# An antibody Fv against 7,8-dihydroneopterin aldolase

The target was 7,8-dihydroneopterin aldolase from Sphingobacteriaceae.

Target sequence: MAQIIQQVSLEDVRFYSPIGFYEEEQILGNEFFVTVSVSFPFKNPDSEVLENTINYEEIYRILVEVMSPRRKLLESAAEDILNKLVETYSSVQKIDVRIRKSNPPFGGDLANSVVSLHYSKD

Starting Fv, with heavy and light chains each numbered sequentially: VH: QVQLVQSGAEVKKPGASVKVSCKASGYTFTDSLMNWVRQATGQGLEWMGWMLPSSGRTGYAQKFQGRVTMTRNTSISTAYMELSSLRSEDTAVYYCARLSRSSIPFGAIYFDVWGQGTTVTVSS VL: QSVLTQPPSVSAAPGQKVTISCSGSSSNIERNRVYWYQQLPGTAPKLLIYSDDKRPSGIPDRFSGSKSGTSATLGITGLQTGDEADYYCGTPKGRRGQLLVFGGGTKLTVL

Structure prediction before any mutation:
């Protein structure tokens, strides 16, 4: 029995968010790029195109909701995104959340910090 | 009403130090970064640094590193900027400014409230 | 080293339109939000535009901001004699948000 898997992604969504370990970072803000991928069984869309359409606007609203408040740890933002996606998409099989912080504290203009969370429903 | 009220004009000799005060009112002093910006006559704005009142942490522009000290007294909601080893090139109007930021995703940092300015004249 | 470049002066008659440019680089204007300040003669600067194109409460819609690539633009329509001032662009330049950079300023004369 063959199964088709559909994956939908928002890639490198840019935020300037009040997230950082130091209080001044939470006030000044830092630049982040958020990538989210959601994988689920592909439904037959022949008669109901709109019902089968992934709501990219809904995913984006989740990202804005999570990235708006002041936070110390980027990992907690990634976890909240993941949890809200799991709550929103009951048929999900895999979720990948990746948040990249530009110019991390350990140096270099080209160095970036990345937090990734990978969810699988088994 | 948010206000920043600065100390009065100063005249100094080269080699001296100056300390400018900035008293905040109408908001929670410890919630925002205080910034200092100067402007020489006929010149543009020059950012000097920020100070976080809650902790006293600072970040200075490299040009002023070693000569500037930014402090505060939270009990009277007052920020201070001290510039040492003054030269004639330090003659300027010195401003304090409160940093604010807007909501994401279009967030930006900016100075929403400025003090009236303090003229510092360095002459021999 | 990133420097924001503005024309030293612009002029126009009352009622006309003027634009003021602010040229920077990929490390400042392109990656960061741009803000604009108005400094009337003898006064402290006042915030005019933030986040590239947003107006604070109390700023009339004849002031507008835009950004394309490494360049930002302040537009002023319906010029009034009271608009005669110095105008500065700025961006947060910094790593960890610690550096703030201003343009050299543009003197607007309303004739």
């Amino acid at each position: 029995m063959a199964q088709i898997i559909q994956q939908v992604s928002l890639e490198d969504v840019r935020f300037y968010s009040p997230i950082g370990f130091y209080e001044e970072e939470q006030i000044l803000g830092n630049e982040f790029f958020v990538t989210v991928s959601v994988s689920f069984p592909f439904k037959n869309p022949d008669s109901e195109v709109l019902e089968n359409t992934i709501n990219y606007e809904e995913i984006y609203r989740i990202l804005v909701e999570v990235m708006s408040p002041r936070r110390k740890l980027l990992e907690s933002a990634a976890e909240d995104i993941l949890n809200k996606l799991v709550e929103t998409y009951s048929s999900v099989q895999k979720i990948d959340v990746r948040i990249r912080k530009s110019n991390p504290p350990f140096g270099g203009d080209l160095a970036n910090s990345v937090v990734s969370l990978h969810y699988s429903k088994d | 009403q948010v206000q920043l009220v600065q100390s009065g004009a100063e005249v100094k000799k080269p080699g001296a130090s100056v300390k400018v005060s900035c008293k905040a009112s109408g908001y929670t002093f410890t919630d925002s970064l205080m910034n200092w910006v100067r402007q020489a006559t006929g010149q543009g704005l020059e950012w000097m640094g920020w100070m976080l009142p809650s902790s006293g942490r600072t970040g200075y522009a490299q040009k002023f590193q070693g000569r500037v000290t930014m402090t505060r007294n939270t009990s009277i909601s007052t920020a201070y900027m001290e510039l040492s080893s003054l030269r004639s090139e330090d003659t300027a109007v010195y401003y304090c400014a409160r940093l604010s930021r807007s909501s994401i995703p279009f967030g930006a940092i900016y100075f929403d409230v400025w003090g009236q300015g303090t003229t510092v004249t360095v002459s021999s | 080293q990133s420097v924001l470049t503005q024309p030293p002066s612009v002029s126009a008659a009352p009622g006309q339109k003027v634009t003021i440019s602010c040229s920077g680089s990929s490390s400042n204007i392109e990656r960061n939000r741009v803000y604009w300040y108005q400094q009337l003669p003898g006064t402290a600067p006042k915030l005019l535009i933030y986040s590239d194109d947003k107006r604070p409460s109390g700023i009339p819609d004849r002031f507008s901001g835009s950004k394309s690539g490494t360049s930002a633009t302040l537009g002023i329509t319906g010029l009034q004699t009271g608009d005669e001032a110095d105008y500065y662009c700025g961006t947060p330049k910094g790593r960890r948000g610690q550096l703030l950079v201003f343009g050299g300023g543009t003197k607007l004369t309303v004739l």

Every structure and binding outcome described here came from prediction, and none from measurement.

## The heavy chain at target Ile27, Leu28 and Glu24

The first mutant changed heavy Arg101 to Trp in CDR-H3, where the arginine had rested against target Pro18 and Ile27. It underperformed in silico, so the starting Fv remained the working design. The mutant could not be placed reliably on the target. A rigid indole may have fitted poorly where a flexible, charged chain had lain.

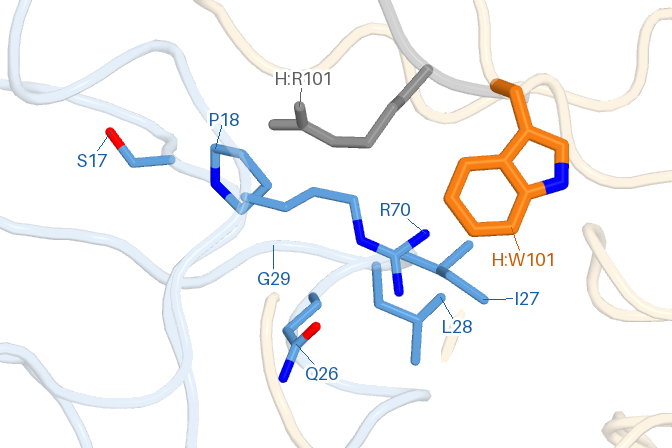
Heavy Arg101 to Trp is laid onto the earlier pose near target Pro18 and Ile27, with the old side chain gray, the new one orange and target residues blue. Here and below, any dashes link polar atoms that lie close in one sampled model; the text goes by what most predictions agree on, which may be fewer bonds.

Heavy Leu33 to Ile altered a CDR-H1 residue that lay against target Ile27 and Leu28. Predicted affinity fell, and leucine was kept. No dependable complex emerged, but since the two side chains are hydrophobic isomers, the position of the branch probably mattered.

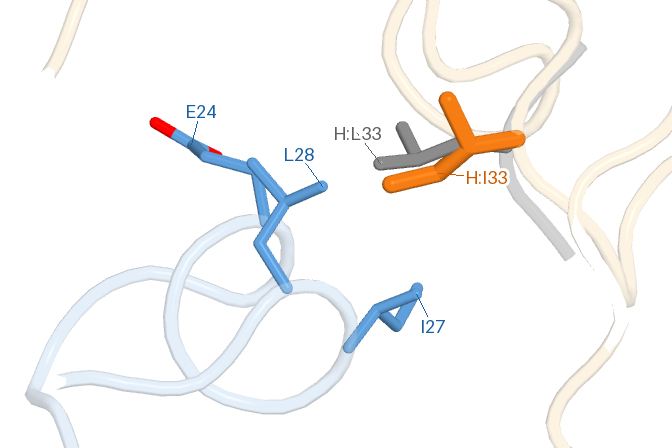
Heavy Leu33 to Ile is shown with target Glu24, Ile27 and Leu28.

In CDR-H2, heavy Leu52 to His replaced a side chain in contact with target Glu23 and Glu24. The mutant was inferior by the score and was set aside. Its binding geometry was uncertain. Leucine may have covered the methylene groups of the glutamates better than a polar ring could.

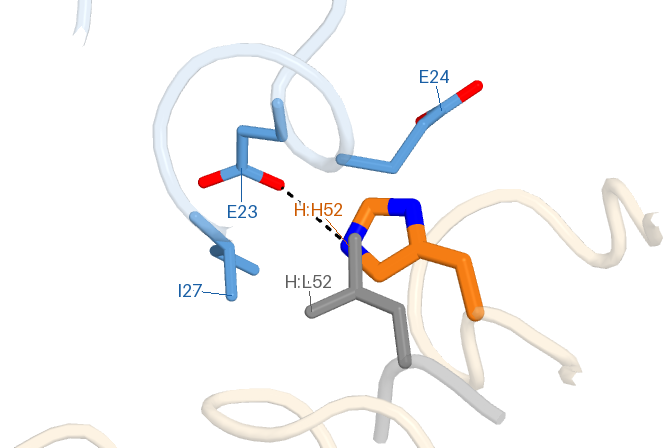
Heavy Leu52 to His is shown with target Glu23, Glu24 and Ile27.

Heavy Leu99 to Arg changed a CDR-H3 residue that only grazed target Ile27 and Leu28. This was predicted to diminish binding greatly, and the working design stood. Although the prediction settled on no clear pose, a plausible cause was the cost of confining a charge beside two aliphatic side chains.

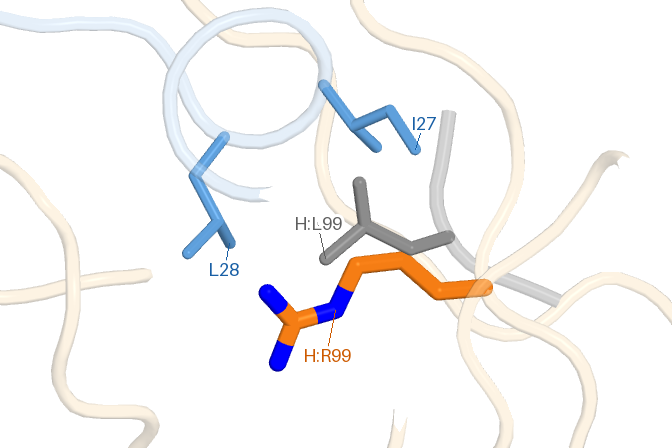
Heavy Leu99 to Arg appears beside target Ile27 and Leu28.

Heavy Trp50 to Ala removed a CDR-H2 ring that lay against target Glu24. Predicted affinity fell steeply, so tryptophan stayed. There was no trustworthy complex to inspect, but a methyl group could presumably replace little of the indole's surface, either at the interface or within the Fv.

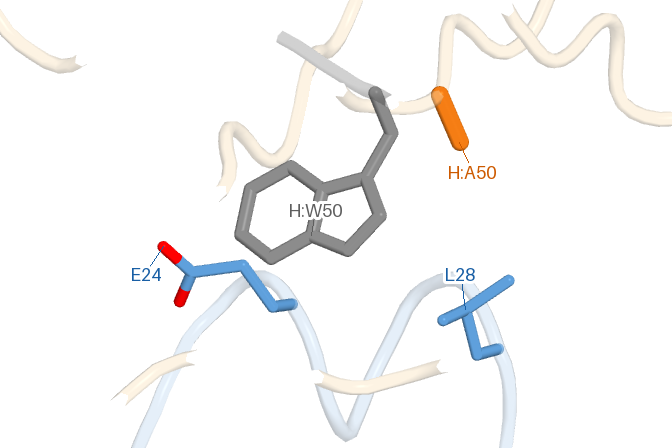
Heavy Trp50 to Ala appears beside target Glu24 and Leu28.

Heavy Arg57 to Ser shortened a CDR-H2 side chain that both leaned on target Glu24 and formed a salt bridge with it. The mutant underperformed in silico and was dropped. Its pose was unresolved, though serine's lack of charge and reach offered a likely explanation.

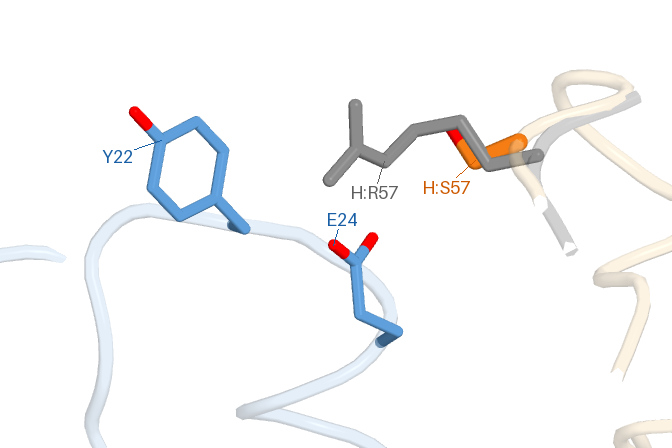
Heavy Arg57 to Ser is drawn with target Tyr22 and Glu24.

## CDR-H3 and the light-chain loops

The next mutant combined heavy Gly107 to Tyr in CDR-H3 with light Asn32 to Asp in CDR-L1. The glycine had brushed target Tyr16, and the asparagine target Arg14. Predicted affinity was essentially unchanged, and neither mutation was retained.

Heavy Tyr107 met target Tyr16 and Pro18 and hydrogen-bonded to the backbone of target Ile27. Light Asp32 formed a salt bridge with target Arg14 and a hydrogen bond to target Tyr16, which light Arg33 now also touched. However, the aspartate sat near the like charge of target Glu31, heavy Arg101 lost target Pro18, and heavy Pro105 lost target Phe15. Gains and costs may have cancelled.

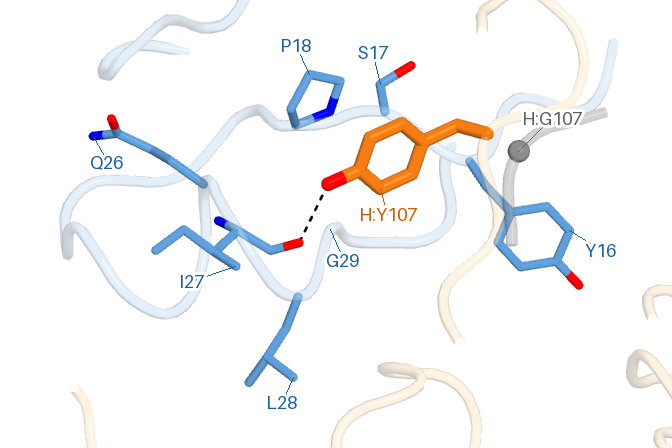
Heavy Gly107 to Tyr is drawn with target Tyr16, Pro18 and Ile27.

Heavy Ser103 to Asp in CDR-H3 came together with light Gly94 to Arg in CDR-L3. Neither original residue had made consistent contact with the target. The pair outperformed the starting Fv in silico and became the working design.

Light Arg94 now lay against target Tyr16, while heavy Asp103 found no regular partner. Heavy Ile104 lost contact with target Met67, and heavy Ile109 with target Leu28. The arginine's reach may have helped, but neither mutation was tested alone, so the credit belonged to the pair.

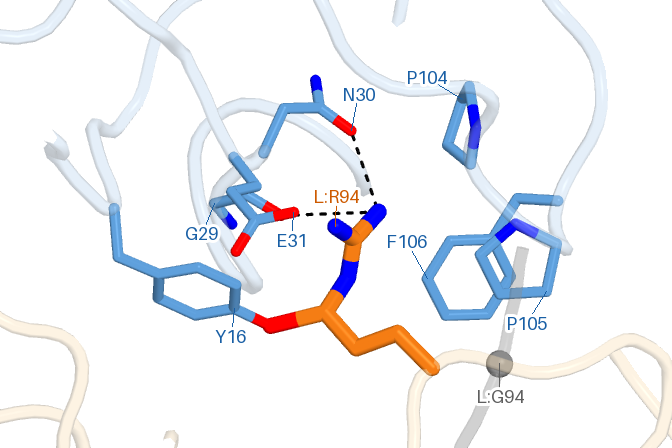
Light Gly94 to Arg is shown with target Tyr16, Gly29, Asn30 and Glu31.

## The heavy-chain neighbours of target Ile27

Heavy Leu33 to Phe enlarged the residue resting on target Ile27 and Leu28. By the score, the mutant was far inferior to the working design, and it was discarded. No convincing pose was found. Together with the isoleucine result, this suggested a site shaped for leucine, where hydrophobicity alone was insufficient.

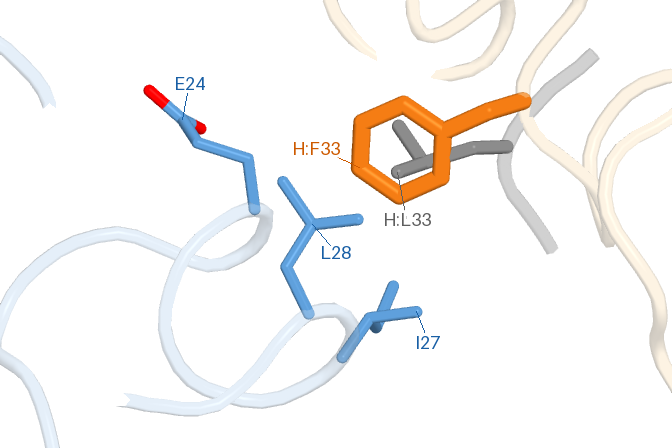
Heavy Leu33 to Phe is shown with target Glu24, Ile27 and Leu28.

Heavy Arg101 to Glu reversed a charge. In the working design, the arginine touched target Pro18 and Ile27 and hydrogen-bonded to the backbone of target Gln26 and Ile27. The mutation was predicted to diminish binding and was not kept.

The glutamate held no lasting contact, and heavy Pro105 lost target Val64, although heavy Ile109 regained target Leu28. Arginine can donate hydrogen bonds to backbone carbonyls from the end of a long, flexible chain, which may explain why neither glutamate nor tryptophan matched it.

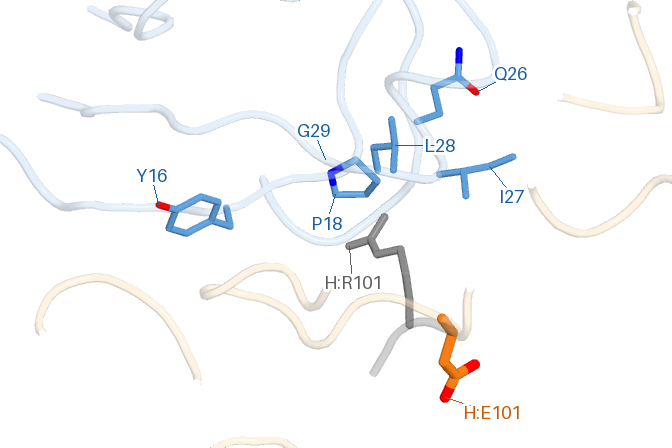
Heavy Arg101 to Glu appears beside target Pro18, Gln26 and Ile27.

## The CDR-H3 tip between target strand and helix

Heavy Pro105 to Phe replaced a residue that contacted target Phe15, Val64, Met67 and Ser68 and shared a main-chain hydrogen bond with target Tyr16. Predicted affinity rose, and this mutant became the working design.

The phenylalanine engaged only target Val64, on the helix. Its neighbour, heavy Ile104, took over target Phe15 and Met67 and the main-chain bond to target Tyr16, while light Arg31 lost its salt bridge to target Glu31. The loop appeared to have resettled, perhaps covering this hydrophobic surface better with two large side chains.

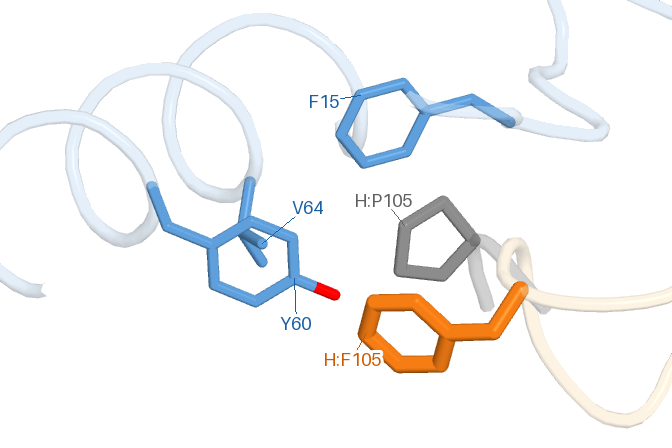
Heavy Pro105 to Phe is shown with target Phe15, Tyr60 and Val64, with the old binder laid onto the new pose.

Heavy Phe105 to Gly was paired with light Arg94 to Pro. The phenylalanine had rested on target Val64, whereas the arginine by then had no persistent contact. The mutant underperformed severely in silico, and both earlier residues stayed.

Heavy Gly105 only skimmed target Arg14 and Tyr16, and light Pro94 lay against that tyrosine. Heavy Arg101 lost target Pro18 and traded its backbone partner, target Ile27, for target Tyr16. Heavy Ile104 lost target Met67, while light Asn32 gained a hydrogen bond to target Arg14. Lost hydrophobic bulk and a looser loop were plausible causes, but the two mutations' effects could not be separated.

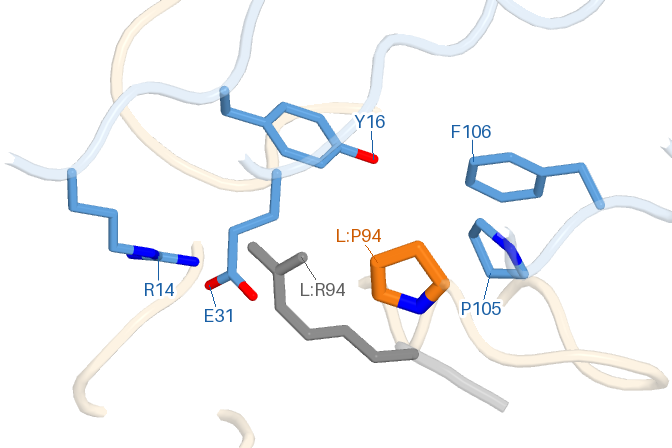
Light Arg94 to Pro is drawn with target Arg14, Tyr16 and Glu31.

Another double mutant joined heavy Ile104 to Leu with heavy Ala108 to Gly. The isoleucine had touched target Phe15, Tyr16, Met67 and Ser68, and the alanine had no stable partner. Predicted affinity fell, leaving the working design as it was.

The leucine kept target Phe15, Ser68 and the main-chain bond to Tyr16, and added target Ser17, but no longer nestled against target Tyr16 or Met67. Heavy Gly108 remained unengaged. Heavy Arg101 again switched its backbone bond from target Ile27 to Tyr16 and also reached target Leu28, and light Arg31 recovered its salt bridge. Altered branching, added flexibility or both may have shifted the loop.

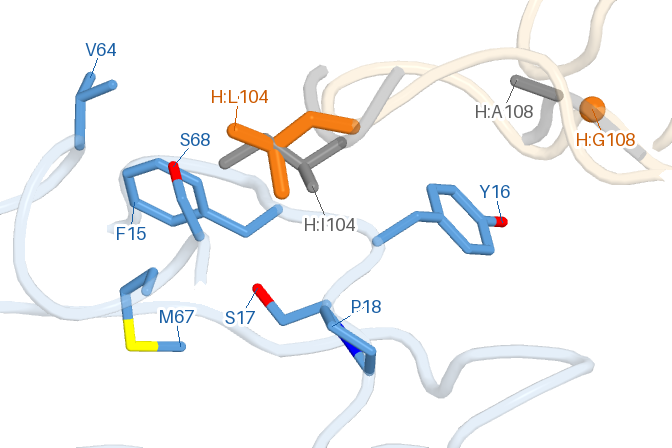
Heavy Ile104 to Leu and heavy Ala108 to Gly are drawn with target Phe15, Tyr16, Met67 and Ser68.

Heavy Gly107 to Pro changed the residue that had lightly brushed target Tyr16. It was predicted to boost binding and was carried forward. The proline sat against the tyrosine. Heavy Tyr107 had also reached that residue without net gain, albeit in a double mutant, so proline's restriction of the backbone may have mattered as well as the contact.

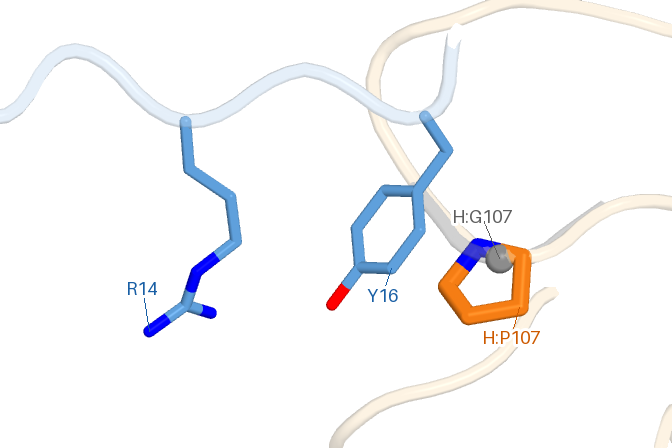
Heavy Gly107 to Pro appears beside target Arg14 and Tyr16.

## The interface as a whole

The best design carried heavy Ser103 to Asp, heavy Pro105 to Phe, heavy Gly107 to Pro and light Gly94 to Arg. It far outperformed the starting Fv in silico, and its interface was predicted with confidence.

Final sequence: VH: QVQLVQSGAEVKKPGASVKVSCKASGYTFTDSLMNWVRQATGQGLEWMGWMLPSSGRTGYAQKFQGRVTMTRNTSISTAYMELSSLRSEDTAVYYCARLSRSDIFFPAIYFDVWGQGTTVTVSS VL: QSVLTQPPSVSAAPGQKVTISCSGSSSNIERNRVYWYQQLPGTAPKLLIYSDDKRPSGIPDRFSGSKSGTSATLGITGLQTGDEADYYCGTPKRRRGQLLVFGGGTKLTVL

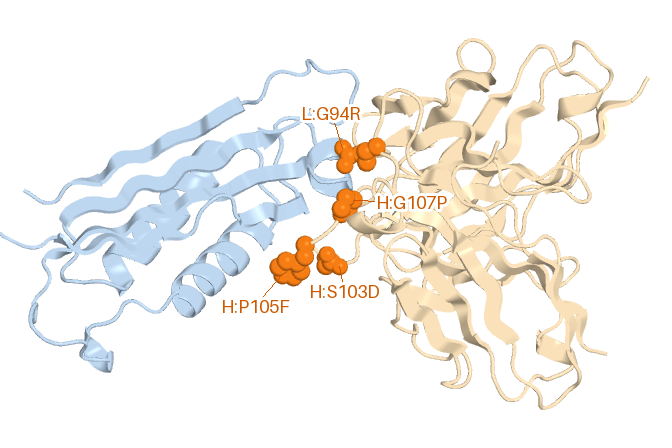
The whole final complex is shown with the target pale blue, the binder pale orange and the side chains that differ from the start as orange spheres.

At target Ile27 and Leu28, the predictions favored aliphatic cover, supplied by heavy Leu33 with support from heavy Leu99, heavy Ile109 and light Leu99. At target Glu23 and Glu24, they favored the surfaces of heavy Trp50 and Leu52 and the positive charge of heavy Arg57. Arginines served the target backbone, with heavy Arg101 bonding to target Ile27 and light Arg94 finally to target Leu28 and Gly29, although the latter's contribution was never isolated.

At the CDR-H3 tip, the predictions favored hydrophobic bulk and probably restraint: heavy Ile104 spanning target Phe15, Tyr16, Met67 and Ser68, heavy Phe105 on target Val64, and heavy Pro107 on target Tyr16. They argued against reshaping heavy Leu33, putting polarity at heavy Leu52 or positive charge at heavy Leu99, truncating heavy Trp50 or Arg57, and making heavy Arg101 aromatic or acidic.